The target was HxsD, a His-Xaa-Ser system protein from Kosakonia, possibly represented here by a single domain. Its site spanned helices, strands and connecting loops, and mixed hydrophobic side chains with charged ones.

Target sequence: MNYINRISSNPWDYTLYQIIDGGFVLKVIFSEGVYKVDIERYFLFAADEIIKPLDAEYMKVLLESIRCDYARFQSQEITKESVSDWLCYCG

Starting antibody Fv: VH: QVQLVQSGAEVVKPGASVKVSCKASGYTFRSIIMHWVRQAPGQGLEWIGSILKFLRKINYAQKFQGRATLTVDTSISTAYMELSRLRSDDTAVYYCTRQDFEYNTGPAVWGKGTTVTVSS VL: DIVMTQTPLSLSVTPGQPASISCKSSQSLLYSSGNTYLSWYLQKPGQSPQSLIYKVSNRASGVPDRFSGSGSGTDFTLKISRVEAEDVGVYYCGQNPLFTITFGSGTKVEIK

A model of the two together, with the target as the first chain:
Amino acid sequence: MNYINRISSNPWDYTLYQIIDGGFVLKVIFSEGVYKVDIERYFLFAADEIIKPLDAEYMKVLLESIRCDYARFQSQEITKESVSDWLCYCG
Amino acid sequence: QVQLVQSGAEVVKPGASVKVSCKASGYTFRSIIMHWVRQAPGQGLEWIGSILKFLRKINYAQKFQGRATLTVDTSISTAYMELSRLRSDDTAVYYCTRQDFEYNTGPAVWGKGTTVTVSS
Amino acid sequence: DIVMTQTPLSLSVTPGQPASISCKSSQSLLYSSGNTYLSWYLQKPGQSPQSLIYKVSNRASGVPDRFSGSGSGTDFTLKISRVEAEDVGVYYCGQNPLFTITFGSGTKVEIK
Repeated sequence: MNYINRISSNPWDYTLYQIIDGGFVLKVIFSEGVYKVDIERYFLFAADEIIKPLDAEYMKVLLESIRCDYARFQSQEITKESVSDWLCYCG
Repeated sequence: QVQLVQSGAEVVKPGASVKVSCKASGYTFRSIIMHWVRQAPGQGLEWIGSILKFLRKINYAQKFQGRATLTVDTSISTAYMELSRLRSDDTAVYYCTRQDFEYNTGPAVWGKGTTVTVSS
Repeated sequence: DIVMTQTPLSLSVTPGQPASISCKSSQSLLYSSGNTYLSWYLQKPGQSPQSLIYKVSNRASGVPDRFSGSGSGTDFTLKISRVEAEDVGVYYCGQNPLFTITFGSGTKVEIK
């Protein structure tokens, strides 16, 4: 069974989850359109693709890359529904 | 040792569909990305798509979007690639290859290939 | 879409001599993680492809030391320090950021 644990976050910015025996799920908040509506997008990363998950400056650079070059990360995107199957674990 | 065992050769008519299987032995299927790649006679390698079943993550190359369908039956550790509306230029050897989701060291294990021949 | 261009398209090498294959991508393959997901594959005659190199320069398990990869950004090279008879086949570069693979067109290596 895979458990997804929250390991770092910044309100209205991102939440990083670690998958037991796996990589990461990164929730990123995007502000889209003229009205700046917040949209959540979820991305998969291998364990070695986020090498400093607890380093604020590292995460800031990664988040900037995702927001500025979304197309590069689009192949890694998953649905909120896929993540929700594993969020029933309560620590 | 992890091995990928693919289904046997197929001869099919234009307009039909084909479903190739790839059985993974000797491991849990949970953290595996299965890629599908084909090679037409005398041609290079062409990526079709990939699937990570437990997170319902499926990607297709644009050329195959709408024609290819990737599935996994975890109870028998078997991945499938189905290609519909076949034409003669779909004649190729179809490979499965597995990649570890936890660490990106690339595809590590390749199936032996399944020859699909589209002929009238 | 990323385009991977290999040169030369074919290469005849005297046994024991070095060989070099170039792969160029239409876009930088460098990710913010510091990783570059450029791989090399070999398909020997009548066989499935096999992985040689991942992340530019890391040899896959069982790959001899005579194979080395280098490069950065958009320009990458596979070198074989001393070509042996068993090295004949078609070499492919590929960009593999986990869920997708973009292959180069291939380079055929033969012994002359």

All structures and changes in binding described here were computed, not measured. Numbering runs sequentially along each chain. Binder residues are marked VH or VL, and unmarked residues belong to the target. Each round modified the incumbent, the best design so far, and was compared with it. The first incumbent could not be placed reliably on the target.

## Round 1

VH L55Y and K57Y introduced tyrosines into CDR-H2, where the old residues had no assignable contacts. Per the model, the pair probably lowered affinity. The variant also lacked a reliable pose, leaving the drop unexplained.

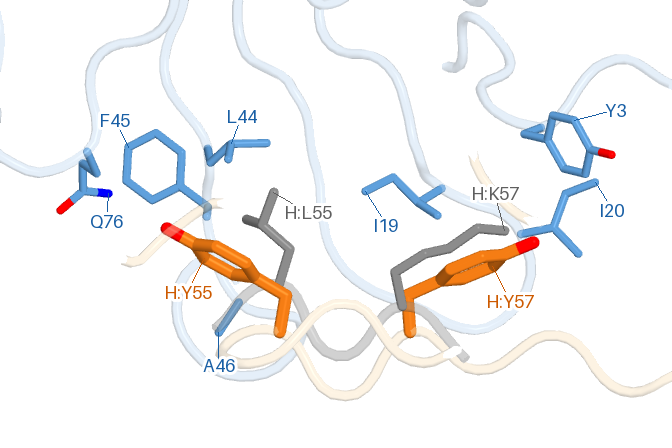
VH L55Y and K57Y near Ile19, Leu44 and Gln76, with the old binder overlaid on the new pose (old side chains gray, new orange, target blue). Each close-up shows one of several predicted models, with close polar atoms joined by dashes; the text counts only contacts that most of the models share.

## Round 2

VH N59H replaced a CDR-H2 asparagine whose partners were unknown. With this substitution, affinity was expected to decrease. The docking stayed too uncertain to suggest why.

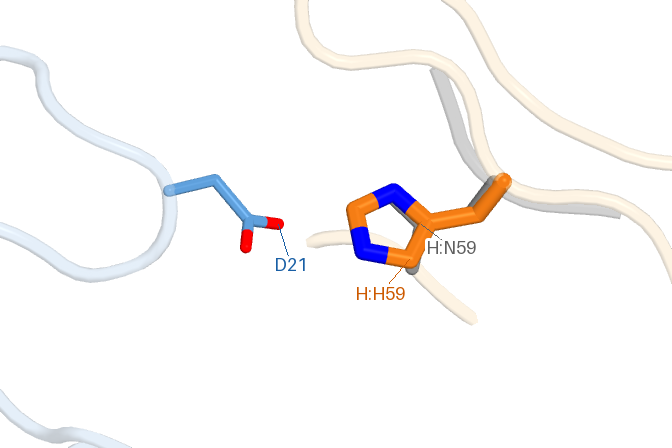
VH N59H near Asp21, with the old binder overlaid on the new pose.

## Round 3

VH S31G in CDR-H1 and F54P in CDR-H2 again changed residues without established contacts. This variant was predicted to bind worse. Glycine loosens a backbone and proline restricts it, but no dependable pose linked either effect to the loss.

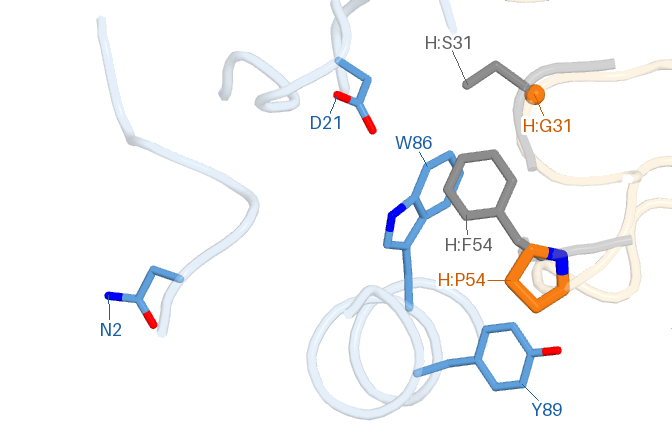
VH S31G and F54P near Asp21, Trp86 and Tyr89.

## Round 4

VH E102K in CDR-H3 and VL Y31R in CDR-L1 placed positive charges at positions with no known partners. Per the model, they probably raised affinity greatly, and the variant became the incumbent.

A credible pose emerged. VH Lys102 lay against Asp21 and Gly22 and formed a backbone-to-backbone hydrogen bond with Ala47. VL Arg31 made a salt bridge with Glu49 and a hydrogen bond to Gln76, though it sat near the like-charged Arg72. Better charge matching with an acidic surface was a plausible cause.

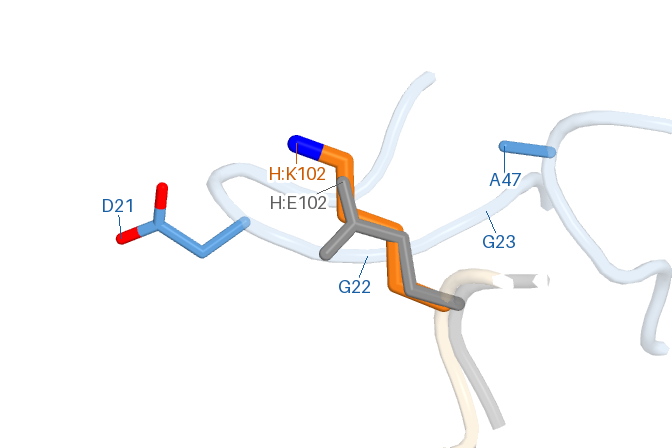
VH E102K beside Asp21, Gly22 and Ala47.

## Round 5

VL S33N altered a CDR-L1 serine that touched and hydrogen-bonded to Glu49. Affinity was expected to fall. Asparagine kept the packing and bonded to the backbone of Glu49, perhaps with less favorable geometry.

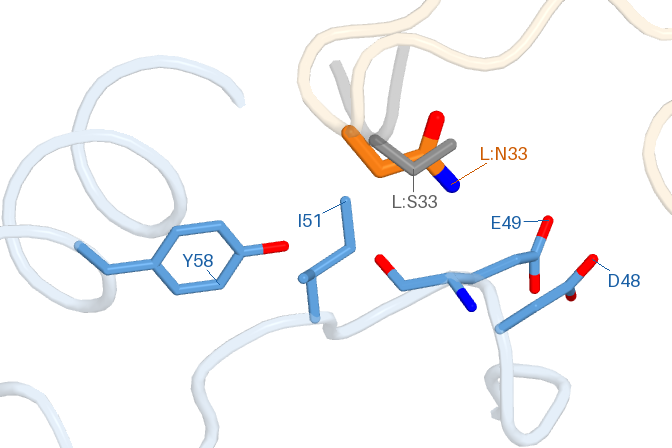
VL S33N beside Asp48 and Glu49.

## Round 6

VL R31Y restored the original tyrosine in place of the arginine that engaged Glu49 and Gln76. The variant was predicted to bind about the same, so the incumbent stayed.

Tyrosine packed against Arg72 and Phe73, while VH Asn104 gained a hydrogen bond to Glu49. Since this variant differed from the start only by VH E102K, that substitution appeared sufficient for the gain in round 4.

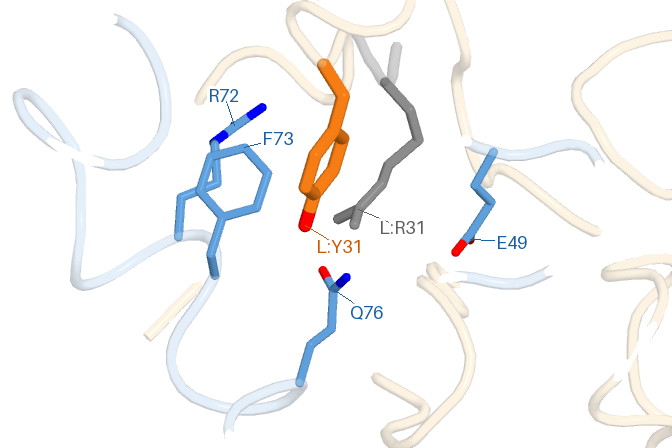
VL R31Y among Glu49, Arg72, Phe73 and Gln76.

## Round 7

VH S31R replaced a CDR-H1 serine hydrogen-bonded to the backbone of Asp21. Per the model, affinity probably changed little, and the incumbent stood. Arginine rested against Asp21 without forming a salt bridge, apparently trading one modest contact for another.

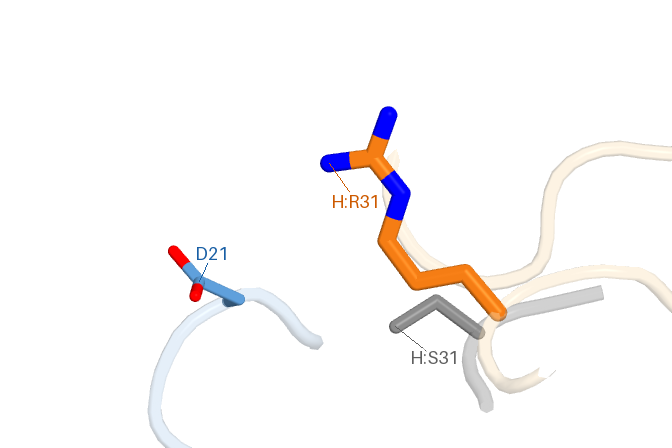
VH S31R beside Asp21.

## Round 8

VH K102M changed the lysine contacting Asp21, Gly22 and Ala47, and VL S33H changed the serine bonded to Glu49. Affinity was expected to decrease.

Methionine packed on Ile19, Asp21 and Gly22 but lacked the Ala47 bond. Histidine touched Glu49 without bonding to it. The lost charge or either lost bond could have been responsible, despite a new salt bridge from VH Arg30 to Asp21.

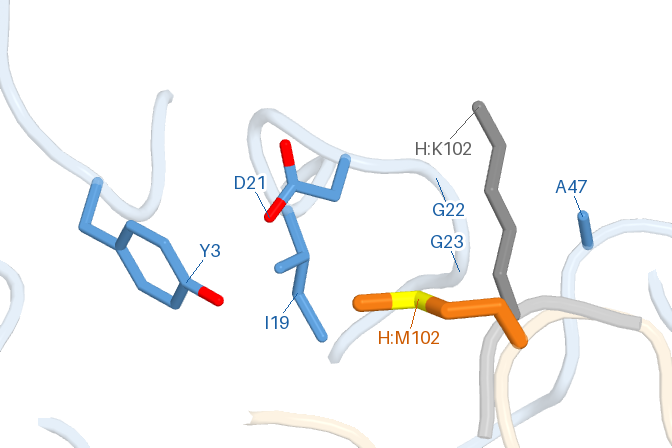
VH K102M near Ile19, Asp21, Gly22 and Ala47.

## Round 9

VH L52I and L55K changed two CDR-H2 leucines. The first grazed Leu44, while the second packed against it and hydrogen-bonded through its backbone to Ser82. This variant was predicted to bind worse.

VH Ile52 still only brushed Leu44, and VH Lys55 found no lasting partner. VH Phe54 lost Trp86 and VH Phe101 lost Leu44. A charge probably suited this hydrophobic patch poorly, although the substitutions were not separated.

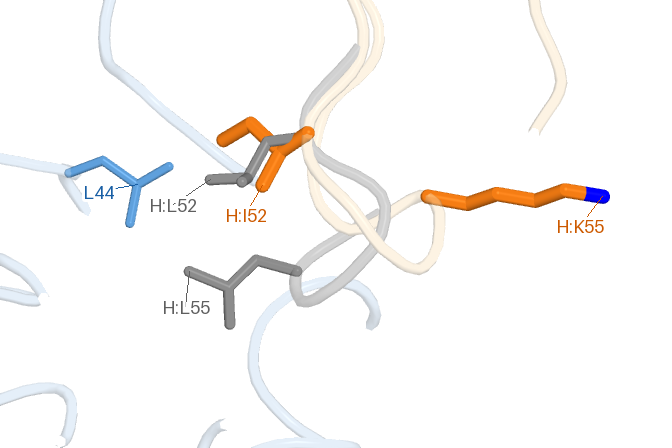
VH L52I and L55K near Leu44, with the old binder overlaid on the new pose.

## Round 10

VH R56Q replaced a CDR-H2 arginine that skimmed Glu81, Ser82 and Asp85, while VL S33Y replaced the serine at Glu49. Per the model, affinity probably stayed about level, and neither was kept.

Glutamine just reached Ser82. Tyrosine packed against Leu62, Ser65 and Phe73, with a backbone hydrogen bond to Tyr58. These contacts may have offset the lost Glu49 bond, and they showed that a large residue could fit here.

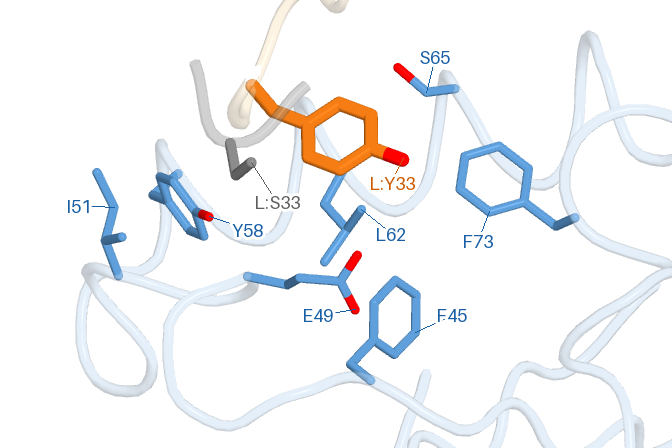
VL S33Y among Glu49, Tyr58, Leu62, Ser65 and Phe73.

## Round 11

VH F54I replaced a ring packed against Tyr3, Ile19 and Trp86, and VL R31K replaced the arginine paired with Glu49. Affinity was expected to drop.

The pose shifted. Isoleucine met Leu44, Phe45 and Ala46, VL Lys31 had no stable contact, and VH Lys57 lost Leu44, Gln76 and Ile78. The aromatic ring may have helped seat CDR-H2, but either substitution could have caused the slip.

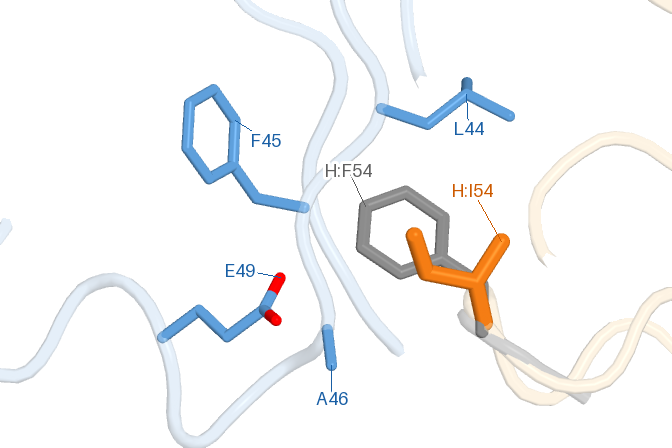
VH F54I near Leu44, Phe45 and Ala46, with the old binder overlaid on the new pose.

## Round 12

VL Y37F removed the hydroxyl from a CDR-L1 tyrosine hydrogen-bonded to Asp48 and Glu49. VL T100P changed a CDR-L3 threonine that grazed Ser75. The variant was predicted to bind worse.

It docked differently, with phenylalanine against Asp85 and proline making no persistent contact. Either the missing hydroxyl or a stiffened loop might have undermined the earlier pose.

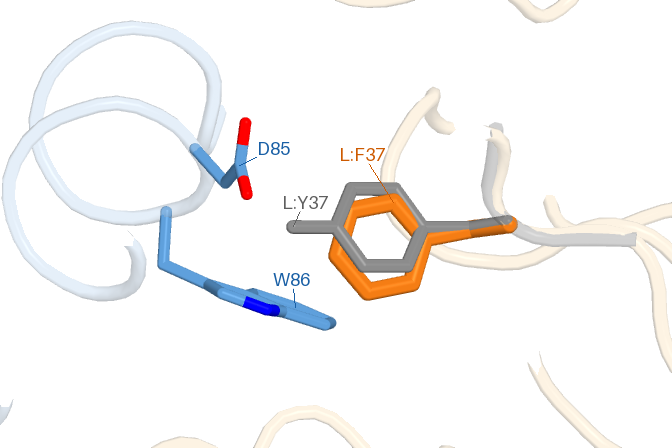
VL Y37F near Asp85 and Trp86, with the old binder overlaid on the new pose.

## Round 13

VH K102N, made alone, replaced the lysine at Asp21, Gly22 and Ala47. Per the model, it probably lowered affinity. Asparagine bonded to the backbone of Asp21 but lost the packing and the Ala47 bond. Together with the glutamate and methionine variants, this suggested a preference for a long, positive side chain.

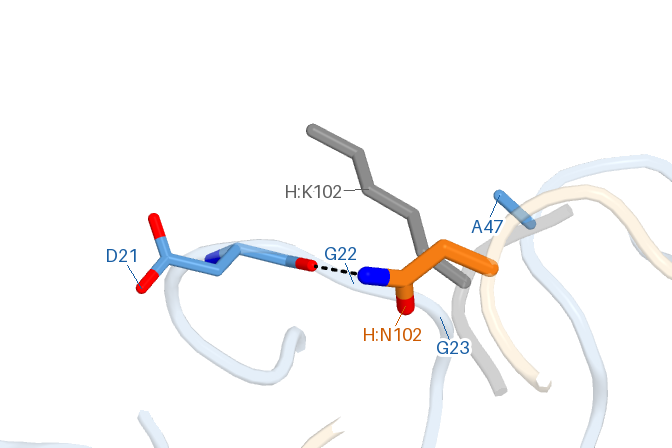
VH K102N beside Asp21, Gly22 and Ala47.

## Round 14

VH L55W enlarged the leucine that contacted Leu44 and Ser82. Affinity was expected to increase, and this variant became the incumbent.

Tryptophan packed against Ile4, Ile19, Val25, Leu44, Ile78 and Trp86, and VH Phe101 gained Phe45. The broad indole probably filled a hydrophobic pocket that leucine had only partly occupied. Tyrosine had not helped in round 1, but it came with a second substitution and before any reliable pose existed.

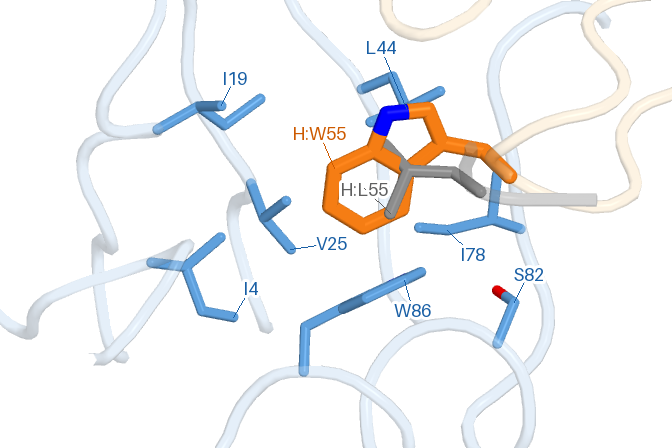
VH L55W among Ile4, Ile19, Val25, Leu44, Ile78 and Trp86.

## Round 15

VH N104D changed a CDR-H3 asparagine lightly touching Ala46 and Asp48. VL F99Y changed a CDR-L3 ring packed on Leu44, Ser75 and Gln76. This variant was predicted to bind far worse.

Tyrosine kept the same partners, but aspartate held none, and VL Tyr37 lost its bond to Asp48. Repulsion from Asp48 was a plausible cause, though a cost from burying the new hydroxyl could not be excluded.

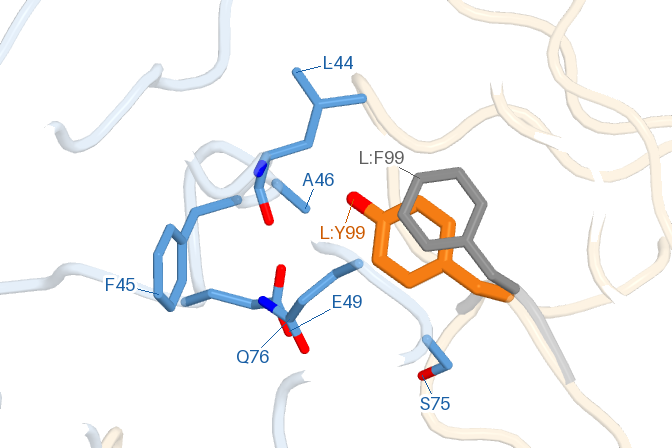
VL F99Y near Leu44, Ser75 and Gln76.

## Round 16

VH W55R replaced the pocket tryptophan, and VH F101L replaced a CDR-H3 ring resting on Ile19, Leu44 and Phe45. Per the model, affinity probably fell sharply. No trustworthy pose remained. Removing both rings while adding a charge likely dismantled the hydrophobic center of the interface.

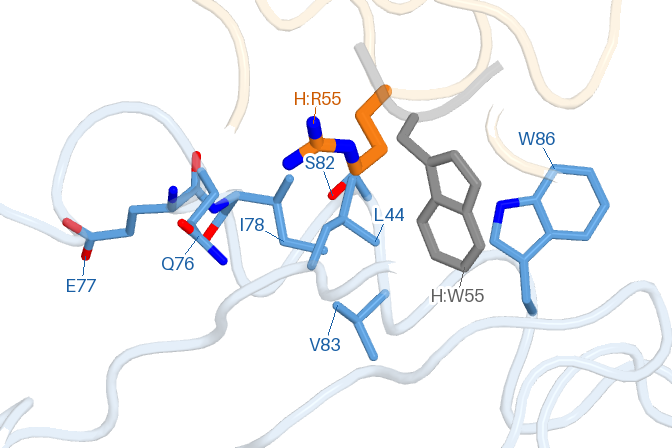
VH W55R near Leu44, Ile78 and Trp86, with the variant overlaid on the earlier design's pose.

## Round 17

VL S32T and T36S changed two CDR-L1 residues. The serine had brushed Leu62, Ser65 and Phe73, and the threonine had no regular partner. Affinity was expected to rise, and both were carried forward.

VL Thr32 packed against Tyr58 and Leu62, while VL Ser36 remained unengaged. VH Asn59 gained packing on Ser75, although VL Arg31 and VL Tyr37 lost hydrogen bonds to Arg72 and Asp48, respectively. The added methyl group may have improved the fit, but neither substitution was tested alone.

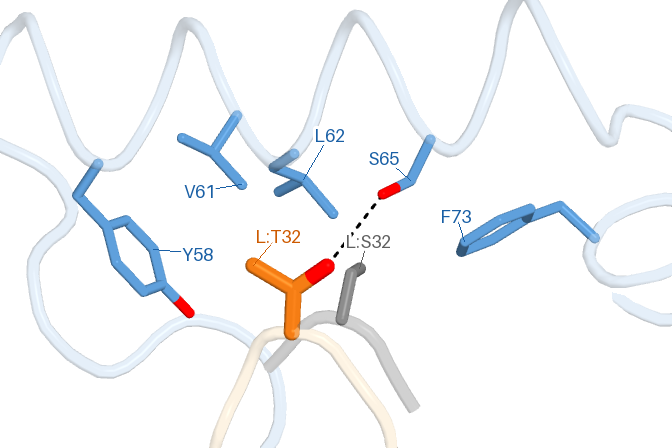
VL S32T near Tyr58, Leu62 and Phe73.

## The final design and what the target favored

The best design carried VH L55W and E102K with VL Y31R, S32T and T36S. It was predicted to bind far better than the start, with moderate confidence in its interface.

Final sequence: VH: QVQLVQSGAEVVKPGASVKVSCKASGYTFRSIIMHWVRQAPGQGLEWIGSILKFWRKINYAQKFQGRATLTVDTSISTAYMELSRLRSDDTAVYYCTRQDFKYNTGPAVWGKGTTVTVSS VL: DIVMTQTPLSLSVTPGQPASISCKSSQSLLRTSGNSYLSWYLQKPGQSPQSLIYKVSNRASGVPDRFSGSGSGTDFTLKISRVEAEDVGVYYCGQNPLFTITFGSGTKVEIK

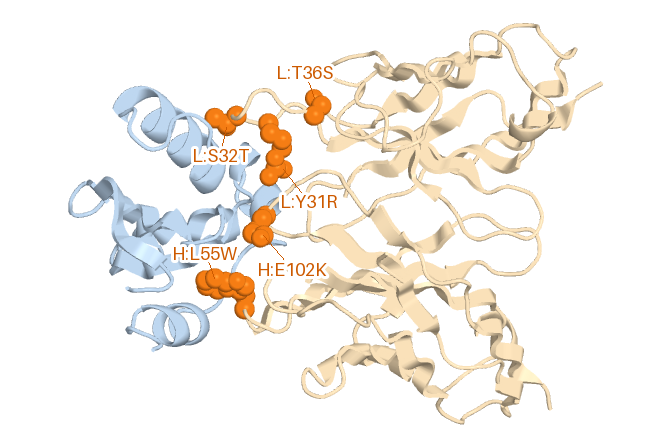
The final complex, with the target pale blue, the binder pale orange and side chains differing from the start as orange spheres.

The predictions favored an aromatic center: VH Trp55 in the pocket formed by Ile19, Val25, Leu44, Ile78 and Trp86, supported by VH Phe54, VH Phe101 and VL Phe99. They also favored lysine at VH 102, beside Asp21. Around this center, VH Arg56 paired with Asp85, VL Lys55 paired with Asp48, and VH Lys57 and VH Asn59 bonded to the loop at Ser75, though these contacts were not individually tested.

CDR-L1 allowed more choice, accepting arginine or tyrosine at VL 31 and apparently suiting threonine at VL 32. The predictions argued against glutamate or asparagine at VH 102 and asparagine at VL 33. On the weaker evidence of paired substitutions, they also discouraged a charge at VH 55, an acid at VH 104, and the loss of the central aromatic rings.